User: The target is a nucleotidyltransferase family protein from Actinomycetes.

Target sequence: MTTGLLLAAGAGRRMGRPKALVEGWLAHAVATLAGCDDVVVVLGAQAEDARPLLDPFDVTVVVAADWDEGMGASLAAGLAHVAHGGATRCLVTLVDLPDVGSDVVARLLAEPDQPDVLARAAYDGVPGHPVLLGREHWAGVLAISVGDRGARDYLRDHPPTLVECGDLATGVDVDQ

Starting nanobody, numbered sequentially along the chain: EVQLVESGGGLVQAGGSLRLSCVASGITGELEFMAWYRQPPGNERDWVATITGRKIKYADSVKGRFTVSRDNAKNTLYLQMNSLEPEDTATYYCWDILRGIWGQGTLVTVSS

In silico complex, binder last:
Amino acid sequence: MTTGLLLAAGAGRRMGRPKALVEGWLAHAVATLAGCDDVVVVLGAQAEDARPLLDPFDVTVVVAADWDEGMGASLAAGLAHVAHGGATRCLVTLVDLPDVGSDVVARLLAEPDQPDVLARAAYDGVPGHPVLLGREHWAGVLAISVGDRGARDYLRDHPPTLVECGDLATGVDVDQ
Amino acid sequence: EVQLVESGGGLVQAGGSLRLSCVASGITGELEFMAWYRQPPGNERDWVATITGRKIKYADSVKGRFTVSRDNAKNTLYLQMNSLEPEDTATYYCWDILRGIWGQGTLVTVSS
């Protein structure tokens, strides 16, 4: 059982607005996760404005109260929620990846359905998102996901399998 | 290139029925993530229904009256609208969510 975790809490300071409020981005990101058994969306900045954009979808919304501390706080809020359920894998993605489609997600989901799986998408050898975290990794990721520190230090110390997706997408996030 | 064309709109009396079609061209896969929206005159677009794979979700205002179906062999999404009310008057659009593409719309007018 795999839960898709969408991180969409940030204020989008370089864009001048939360990225969750960019037309089509939230819907697109949720749609890419349809291969997962369920979807959790983490909101933060202007969550009341973003929540109605999720009405078309069957998702669980988590509002990260400390979203302004950074990505680590958002990941921790979302992953802690996922940990209370029965999923064995969590696929983490970001709202600012409009070129990353459901085909990338499908390729990552083809990795072993094992609680120790650790994989991430790569684009012409450059690691990016989504990241697939088996349940055995969640406690370690949670322990370091504070403030603006996401999973990076964990993945440095526990190298994931790189799943090449350069044929499907560029994997580039959008800041403007 | 993918294009979406809606059809089947028109004038209908309250209590009547219409079936809208959204035909996709240039598609190389299935219509996996599609939605119907509507824009009442002078208002913003409102969500009507979403189809995601085999799951369908409806807005409360249309639940029980509208039914979405899909024919992948014809690359066509349908919206069956029954028990139409004047408040259903709008331009109806289909949306391919993953491809980010909207159709041109088809006007439905429900008279009392």

Advisor: All structures and binding effects discussed here are computed predictions rather than measurements.

User: What do Phe33Tyr in the binder's CDR1 and Gly53Leu in CDR2 do?

Advisor: The pair ranks higher and becomes the working design. Tyr33 keeps the old ring's contacts with target Ala31 and Ala34 and also reaches Phe57, while position 53 still makes no lasting contact. Binder Leu98 gains target Ser102, and binder Lys57 stops resting against target Phe57. Broader aromatic packing may help, but neither edit is tested alone.

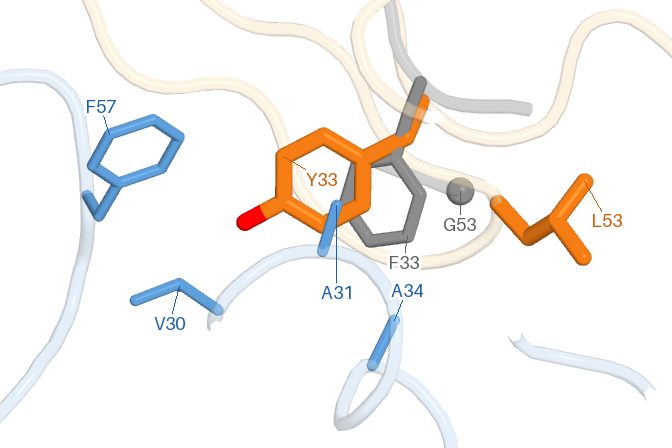
Phe33Tyr and Gly53Leu near target Ala31, Ala34 and Phe57, with old side chains gray, new ones orange and target residues blue. These views use one predicted model apiece and draw its polar contacts as dashes; the discussion ignores those that don't recur across predictions.

User: What about Tyr33Arg, with Ile97Asp and Leu98Phe in CDR3?

Advisor: This variant ranks far lower, and no reliable pose emerges. Tyr33 and Ile97 had covered target Ala31 and Phe57, with Leu98 against Ala31, Thr32 and Ser102. Putting charges on that largely nonpolar surface is plausibly costly, though the three edits cannot be separated.

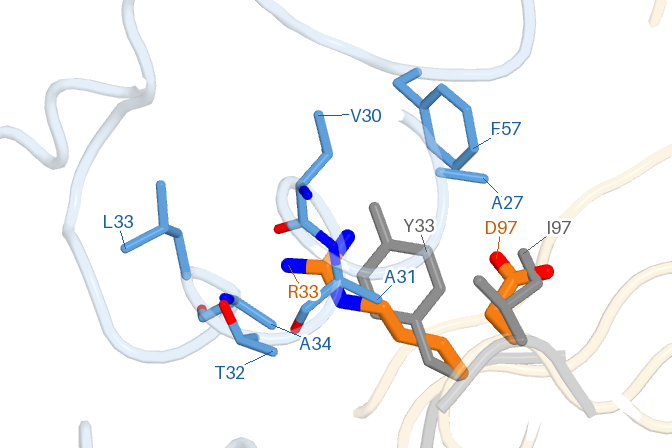
Tyr33Arg and Ile97Asp, overlaid on the earlier pose, near target Ala27, Ala31 and Phe57.

User: And Tyr33Ile, Lys57Trp in CDR2 and Trp95Ile in CDR3?

Advisor: A much weaker binder is expected, with its placement uncertain. The edits remove the rings lying on target Ala31 and Ala34 and on Gly24 and Ala27. They also replace the lysine that hydrogen-bonds to the backbone of target Asp55 and Phe57. Any of these losses could matter.

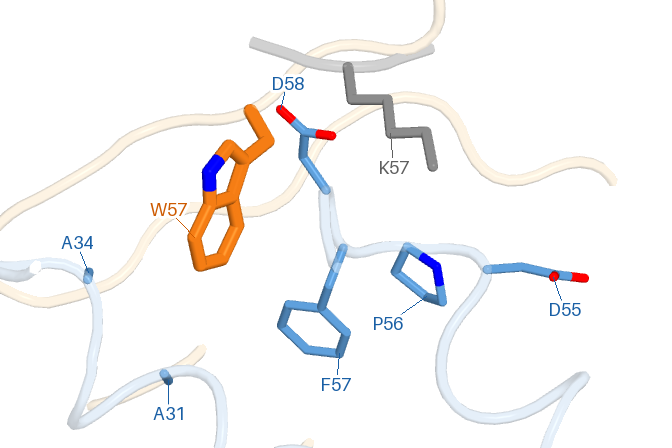
Lys57Trp beside target Asp55, Pro56, Phe57 and Asp58.

User: How does Thr50Phe fare, alone in CDR2?

Advisor: It ranks far lower, without a dependable pose. Thr50 hydrogen-bonds to the backbone of target Pro56 in the working design. Phenylalanine has no hydroxyl to offer and is probably too bulky so close to that loop.

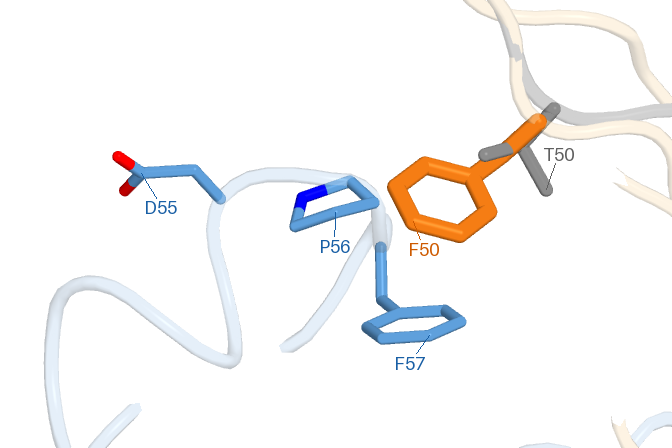
Thr50Phe, overlaid on the earlier pose, beside target Asp55, Pro56 and Phe57.

User: What happens with Glu32Asn in CDR1 plus Leu98Asp?

Advisor: The design is expected to bind much more weakly, and its pose is unresolved. Glu32 only grazed target Ser102, while Leu98 sat against Ala31, Thr32 and Ser102. With no trustworthy new contacts to compare, the responsible edit is unclear.

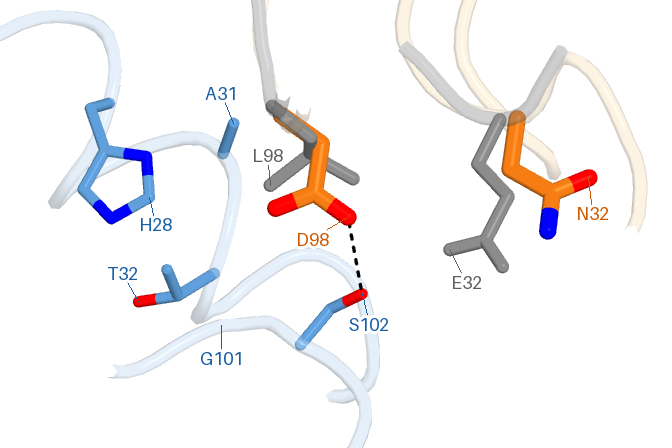
Leu98Asp and Glu32Asn near target Ala31, Thr32 and Ser102.

User: Suppose Leu98Asp comes with Arg54Glu in CDR2 and Gly100Met in CDR3?

Advisor: That combination ranks higher, and all three edits carry forward. Asp98 gives up leucine's contacts with target Ala31 and Thr32, but hydrogen-bonds to Ser102 and, through its own backbone, to His28. Met100 lies against target Gly24, His28 and Pro98, where glycine had no steady contact.

Glu54 loses arginine's hydrogen bonds to the backbone of target Ala34 and Cys36, and binder Thr50 loses its bond to Pro56, while binder Leu53 now meets Ala34. The new CDR3 contacts may outweigh the losses, though this trial cannot divide the credit.

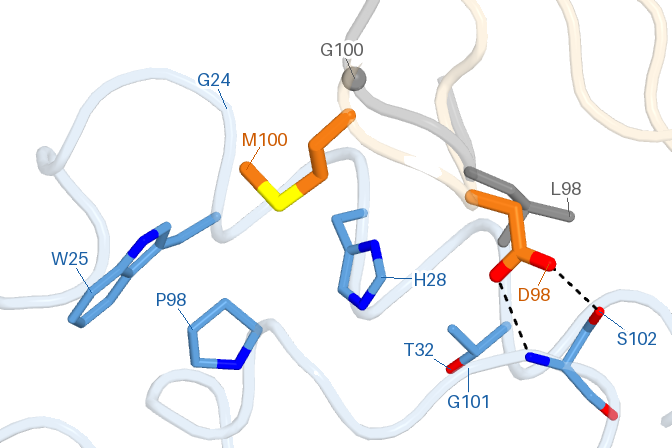
Leu98Asp and Gly100Met among target Gly24, His28, Pro98 and Ser102.

User: What does Ile97Glu do by itself?

Advisor: It ranks far lower and yields no convincing pose. Ile97 nestles among target Ala27, Ala31 and Phe57, with its backbone bonded to His28. Those nonpolar side chains offer a carboxylate nothing in exchange for the water it would shed, which likely explains the drop.

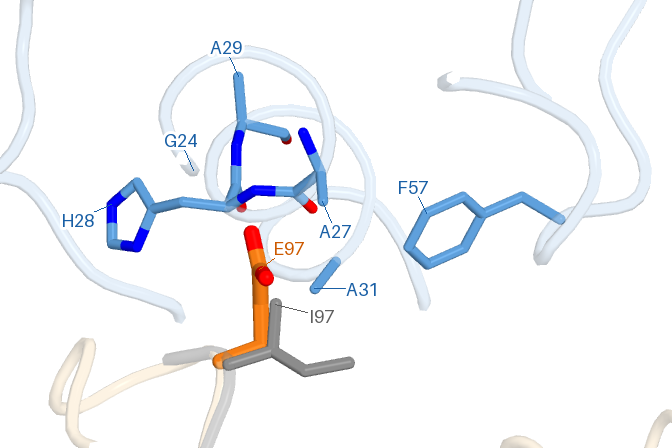
Ile97Glu, overlaid on the earlier pose, near target Ala27, His28, Ala31 and Phe57.

User: How about Tyr33Met, Lys57Met and Asp98Glu together?

Advisor: Expect a much weaker binder, with no settled pose. Methionine cannot reproduce Lys57's salt bridge to target Asp58 or its hydrogen bonds to the Asp55 and Phe57 backbone. The ring on target Ala31 and Ala34 also goes, and the acid facing Ser102 lengthens, so several causes are possible.

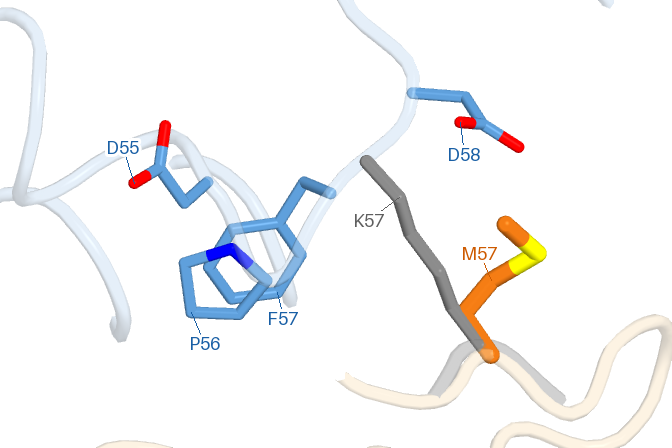
Lys57Met, overlaid on the earlier pose, beside target Asp55, Phe57 and Asp58.

User: And Tyr33Pro, Thr50Ala and Asp98Lys?

Advisor: These rank far lower, leaving the binding position in doubt. Proline removes the ring against target Ala31 and Ala34 and may distort CDR1. Lysine reverses the charge facing target Ser102, while Thr50 had only brushed Pro56 and Phe57. The effects are entangled.

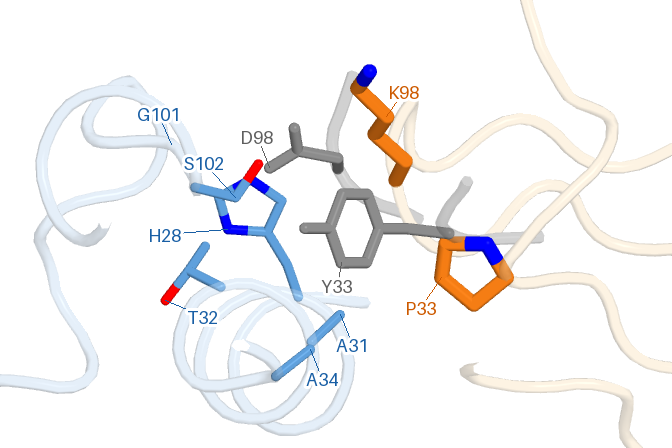
Asp98Lys and Tyr33Pro near target His28, Ala31, Ala34 and Ser102.

User: What comes of Thr52Trp and Lys57Ser, both in CDR2?

Advisor: The pair is expected to be a far weaker binder. Where threonine hardly reached the target, Trp52 covers Val30, Ala31, Ala34 and Phe57 and hydrogen-bonds to the Ala31 backbone. Ser57 bonds to the target's Pro56 backbone but loses lysine's hydrogen bonds and its salt bridge to Asp58. Binder Ile97 also leaves target Phe57. Either losing lysine or crowding by tryptophan could outweigh the added contacts.

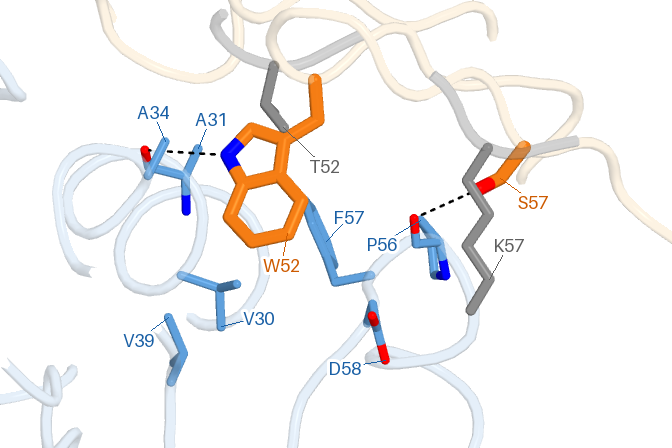
Thr52Trp and Lys57Ser near target Ala31, Ala34, Pro56, Phe57 and Asp58.

User: What is the effect of Met100Thr?

Advisor: The design ranks much lower. Threonine still touches target His28 but loses Gly24 and Pro98. Methionine's long, flexible side chain seems to bridge the helix and its neighboring loops in a way a short, branched one cannot.

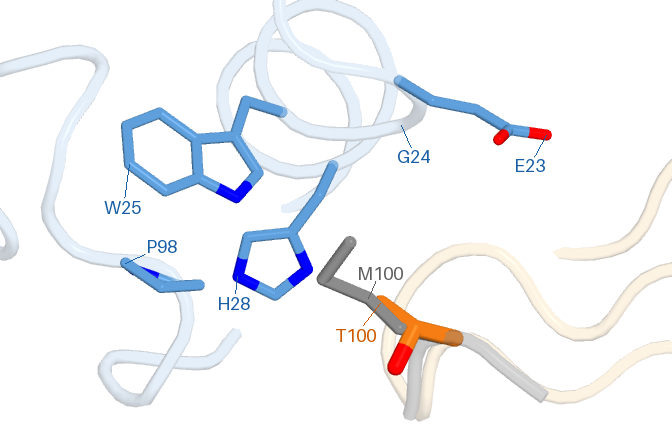
Met100Thr near target Gly24, His28 and Pro98.

User: And Asp98Glu on its own?

Advisor: It is expected to be a weaker binder. Glutamate keeps the hydrogen bonds to target His28 and Ser102, while its packing shifts from Ser102 to His28. Such similar contacts do not clearly explain the decline.

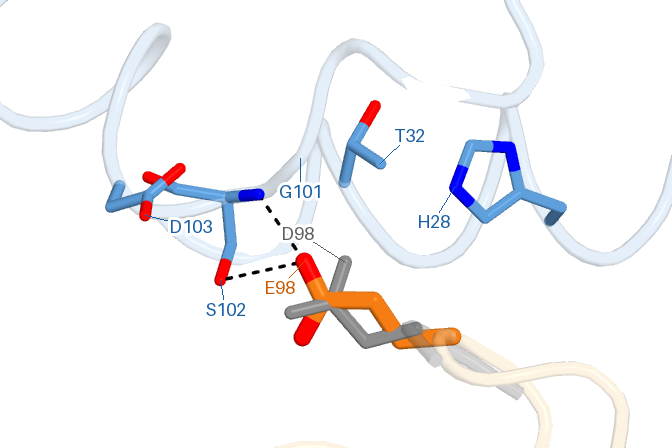
Asp98Glu between target His28 and Ser102.

User: What about Tyr33Phe, with Leu53Ser and Lys55His in CDR2?

Advisor: Together they rank far lower. Phe33 keeps target Ala34 but loses Ala31 and Ser102, Ser53 lets go of Ala34, and position 55 makes no steady contact either way. Binder Arg45 gains a salt bridge to target Glu23, which apparently does not compensate. Thinner packing around Ala34 is a plausible cause.

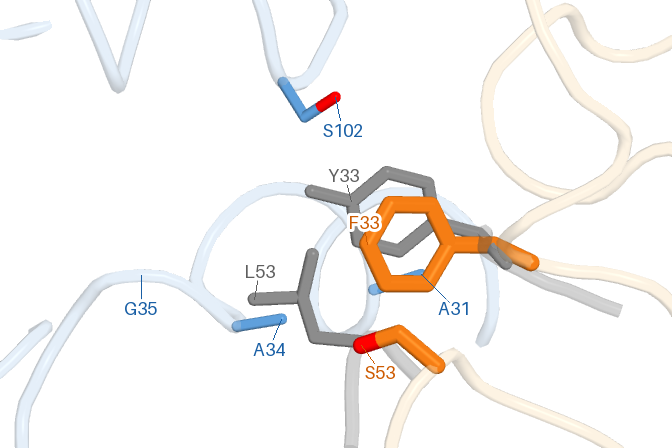
Tyr33Phe and Leu53Ser near target Ala31, Ala34 and Ser102.

User: How do Lys57Arg, Ile97Asn and Asp98Asn fare?

Advisor: A far weaker binder is predicted, with no credible pose. Arginine keeps the charge that pairs with target Asp58, and Asn98 could still hydrogen-bond to Ser102. Asn97, however, puts a polar group where isoleucine met target Ala27, Ala31 and Phe57. That echoes Ile97Glu, without clearing the other edits.

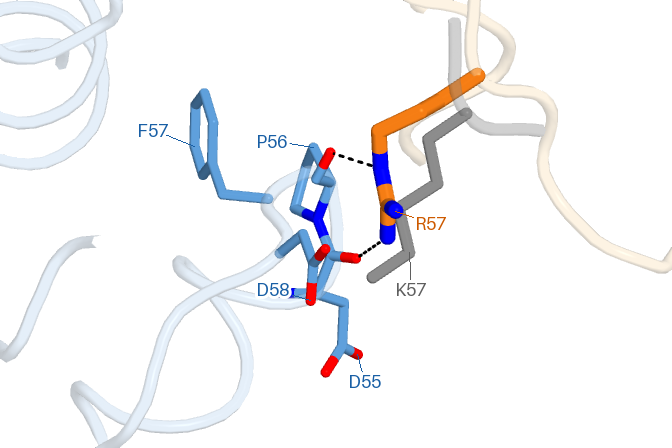
Lys57Arg beside target Asp55, Phe57 and Asp58.

User: What does Thr52Leu do?

Advisor: It ranks higher and joins the working design. Threonine only skimmed target Ala34 and Phe57, whereas leucine settles against both and against Ala31. Binder Thr50 regains its hydrogen bond to the Pro56 backbone, although Tyr33 loses Ala31. A medium-sized hydrophobic side chain appears to fill this nonpolar patch well.

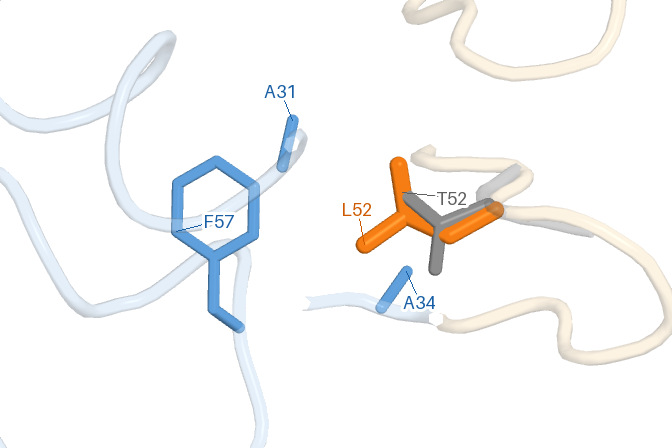
Thr52Leu near target Ala31, Ala34 and Phe57.

User: And going back to leucine with Asp98Leu?

Advisor: The ranking is essentially unchanged, so Asp98 stays. Leucine trades the hydrogen bonds to target His28 and Ser102 for packing against His28, Ala31 and Thr32. Binder Tyr33 now hydrogen-bonds to Ser102 and shifts from Ala34 to Ala31. The two arrangements seem comparable, suggesting that the earlier three-edit gain owed more to Met100 than to Asp98.

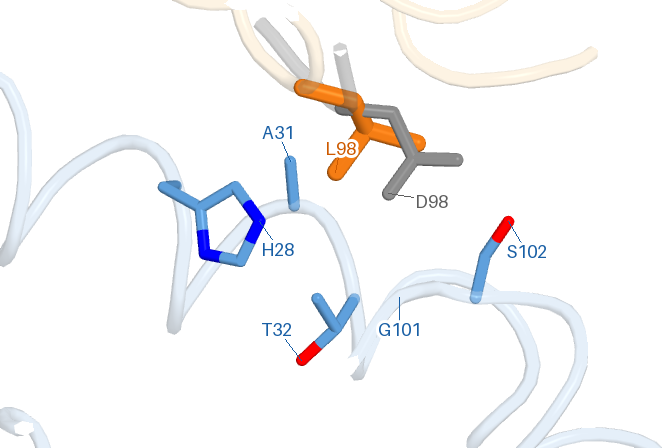
Asp98Leu near target His28, Ala31, Thr32 and Ser102.

User: What happens with Leu52Gly?

Advisor: It ranks much lower, and the pose becomes unreliable. Glycine removes the side chain covering target Ala31, Ala34 and Phe57, probably leaving a gap and loosening CDR2.

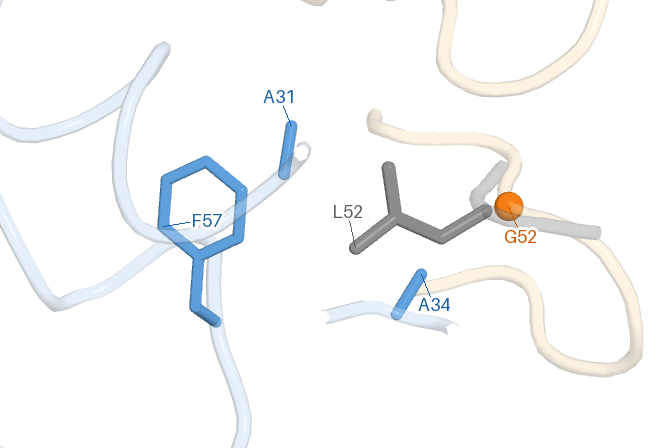
Leu52Gly near target Ala31, Ala34 and Phe57.

User: How about Thr50Ser, Leu52Arg and Asp98Asn?

Advisor: This variant is expected to be a much weaker binder. Ser50 keeps the hydrogen bond to target Pro56 but loses Phe57. Arg52 abandons leucine's packing and only grazes target Ala34, Cys36, Asp37 and Asp58. Asn98 loses the hydrogen bonds to His28 and Ser102. A charge at 52 likely suits the nonpolar patch poorly, but all three edits shed contacts.

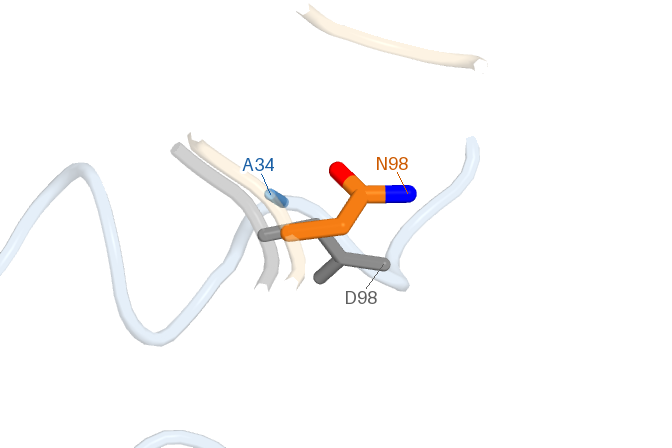
Asp98Asn with target Ala34, the old binder overlaid on the new pose.

User: Which design is best overall?

Advisor: The working design reached with Thr52Leu ranks far higher than the start and has a confidently predicted interface. It carries Phe33Tyr, Thr52Leu, Gly53Leu, Arg54Glu, Leu98Asp and Gly100Met.

Its sequence: EVQLVESGGGLVQAGGSLRLSCVASGITGELEYMAWYRQPPGNERDWVATILLEKIKYADSVKGRFTVSRDNAKNTLYLQMNSLEPEDTATYYCWDIDRMIWGQGTLVTVSS

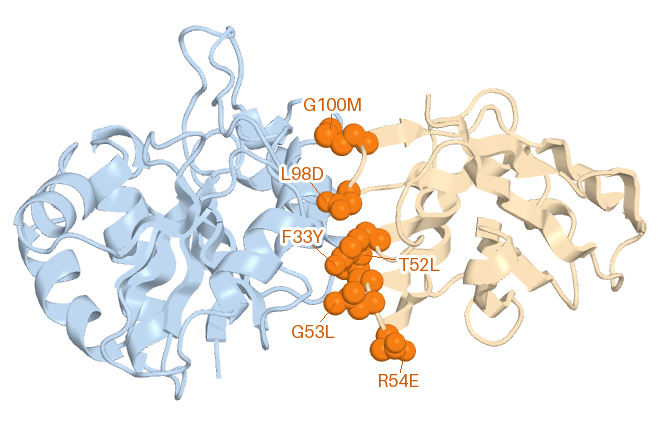
The final complex, with the target pale blue, the binder pale orange and side chains that differ from the start as orange spheres.

User: What does this target want from a binder?

Advisor: The predictions favor nonpolar cover over the target's helical Ala27 and Ala31 and the adjacent loop residues Ala34 and Phe57. Binder Leu52 and Ile97 supply it, and a long hydrophobic side chain at 100 extends it to target Gly24, His28 and Pro98. Single edits support all three positions. Binder Tyr33, Leu53 and Trp95 add packing, though their individual contributions are not isolated.

Along the target's Asp55 to Asp58 stretch, the predictions favor a small hydroxyl-bearing residue at binder position 50 and lysine at 57, for backbone hydrogen bonds and a salt bridge. Lysine is only ever replaced alongside other edits, so its case is less certain. Framework Trp47 rests on target Asp55 and Pro56 and is never varied. Binder position 98 accepts aspartate or leucine about equally, and glutamate less well.

The predictions argue against a bulky ring at 50, glycine at 52, an acid at 97 and a short side chain at 100, and more tentatively against a charge at 52 or a nonaromatic residue at 33.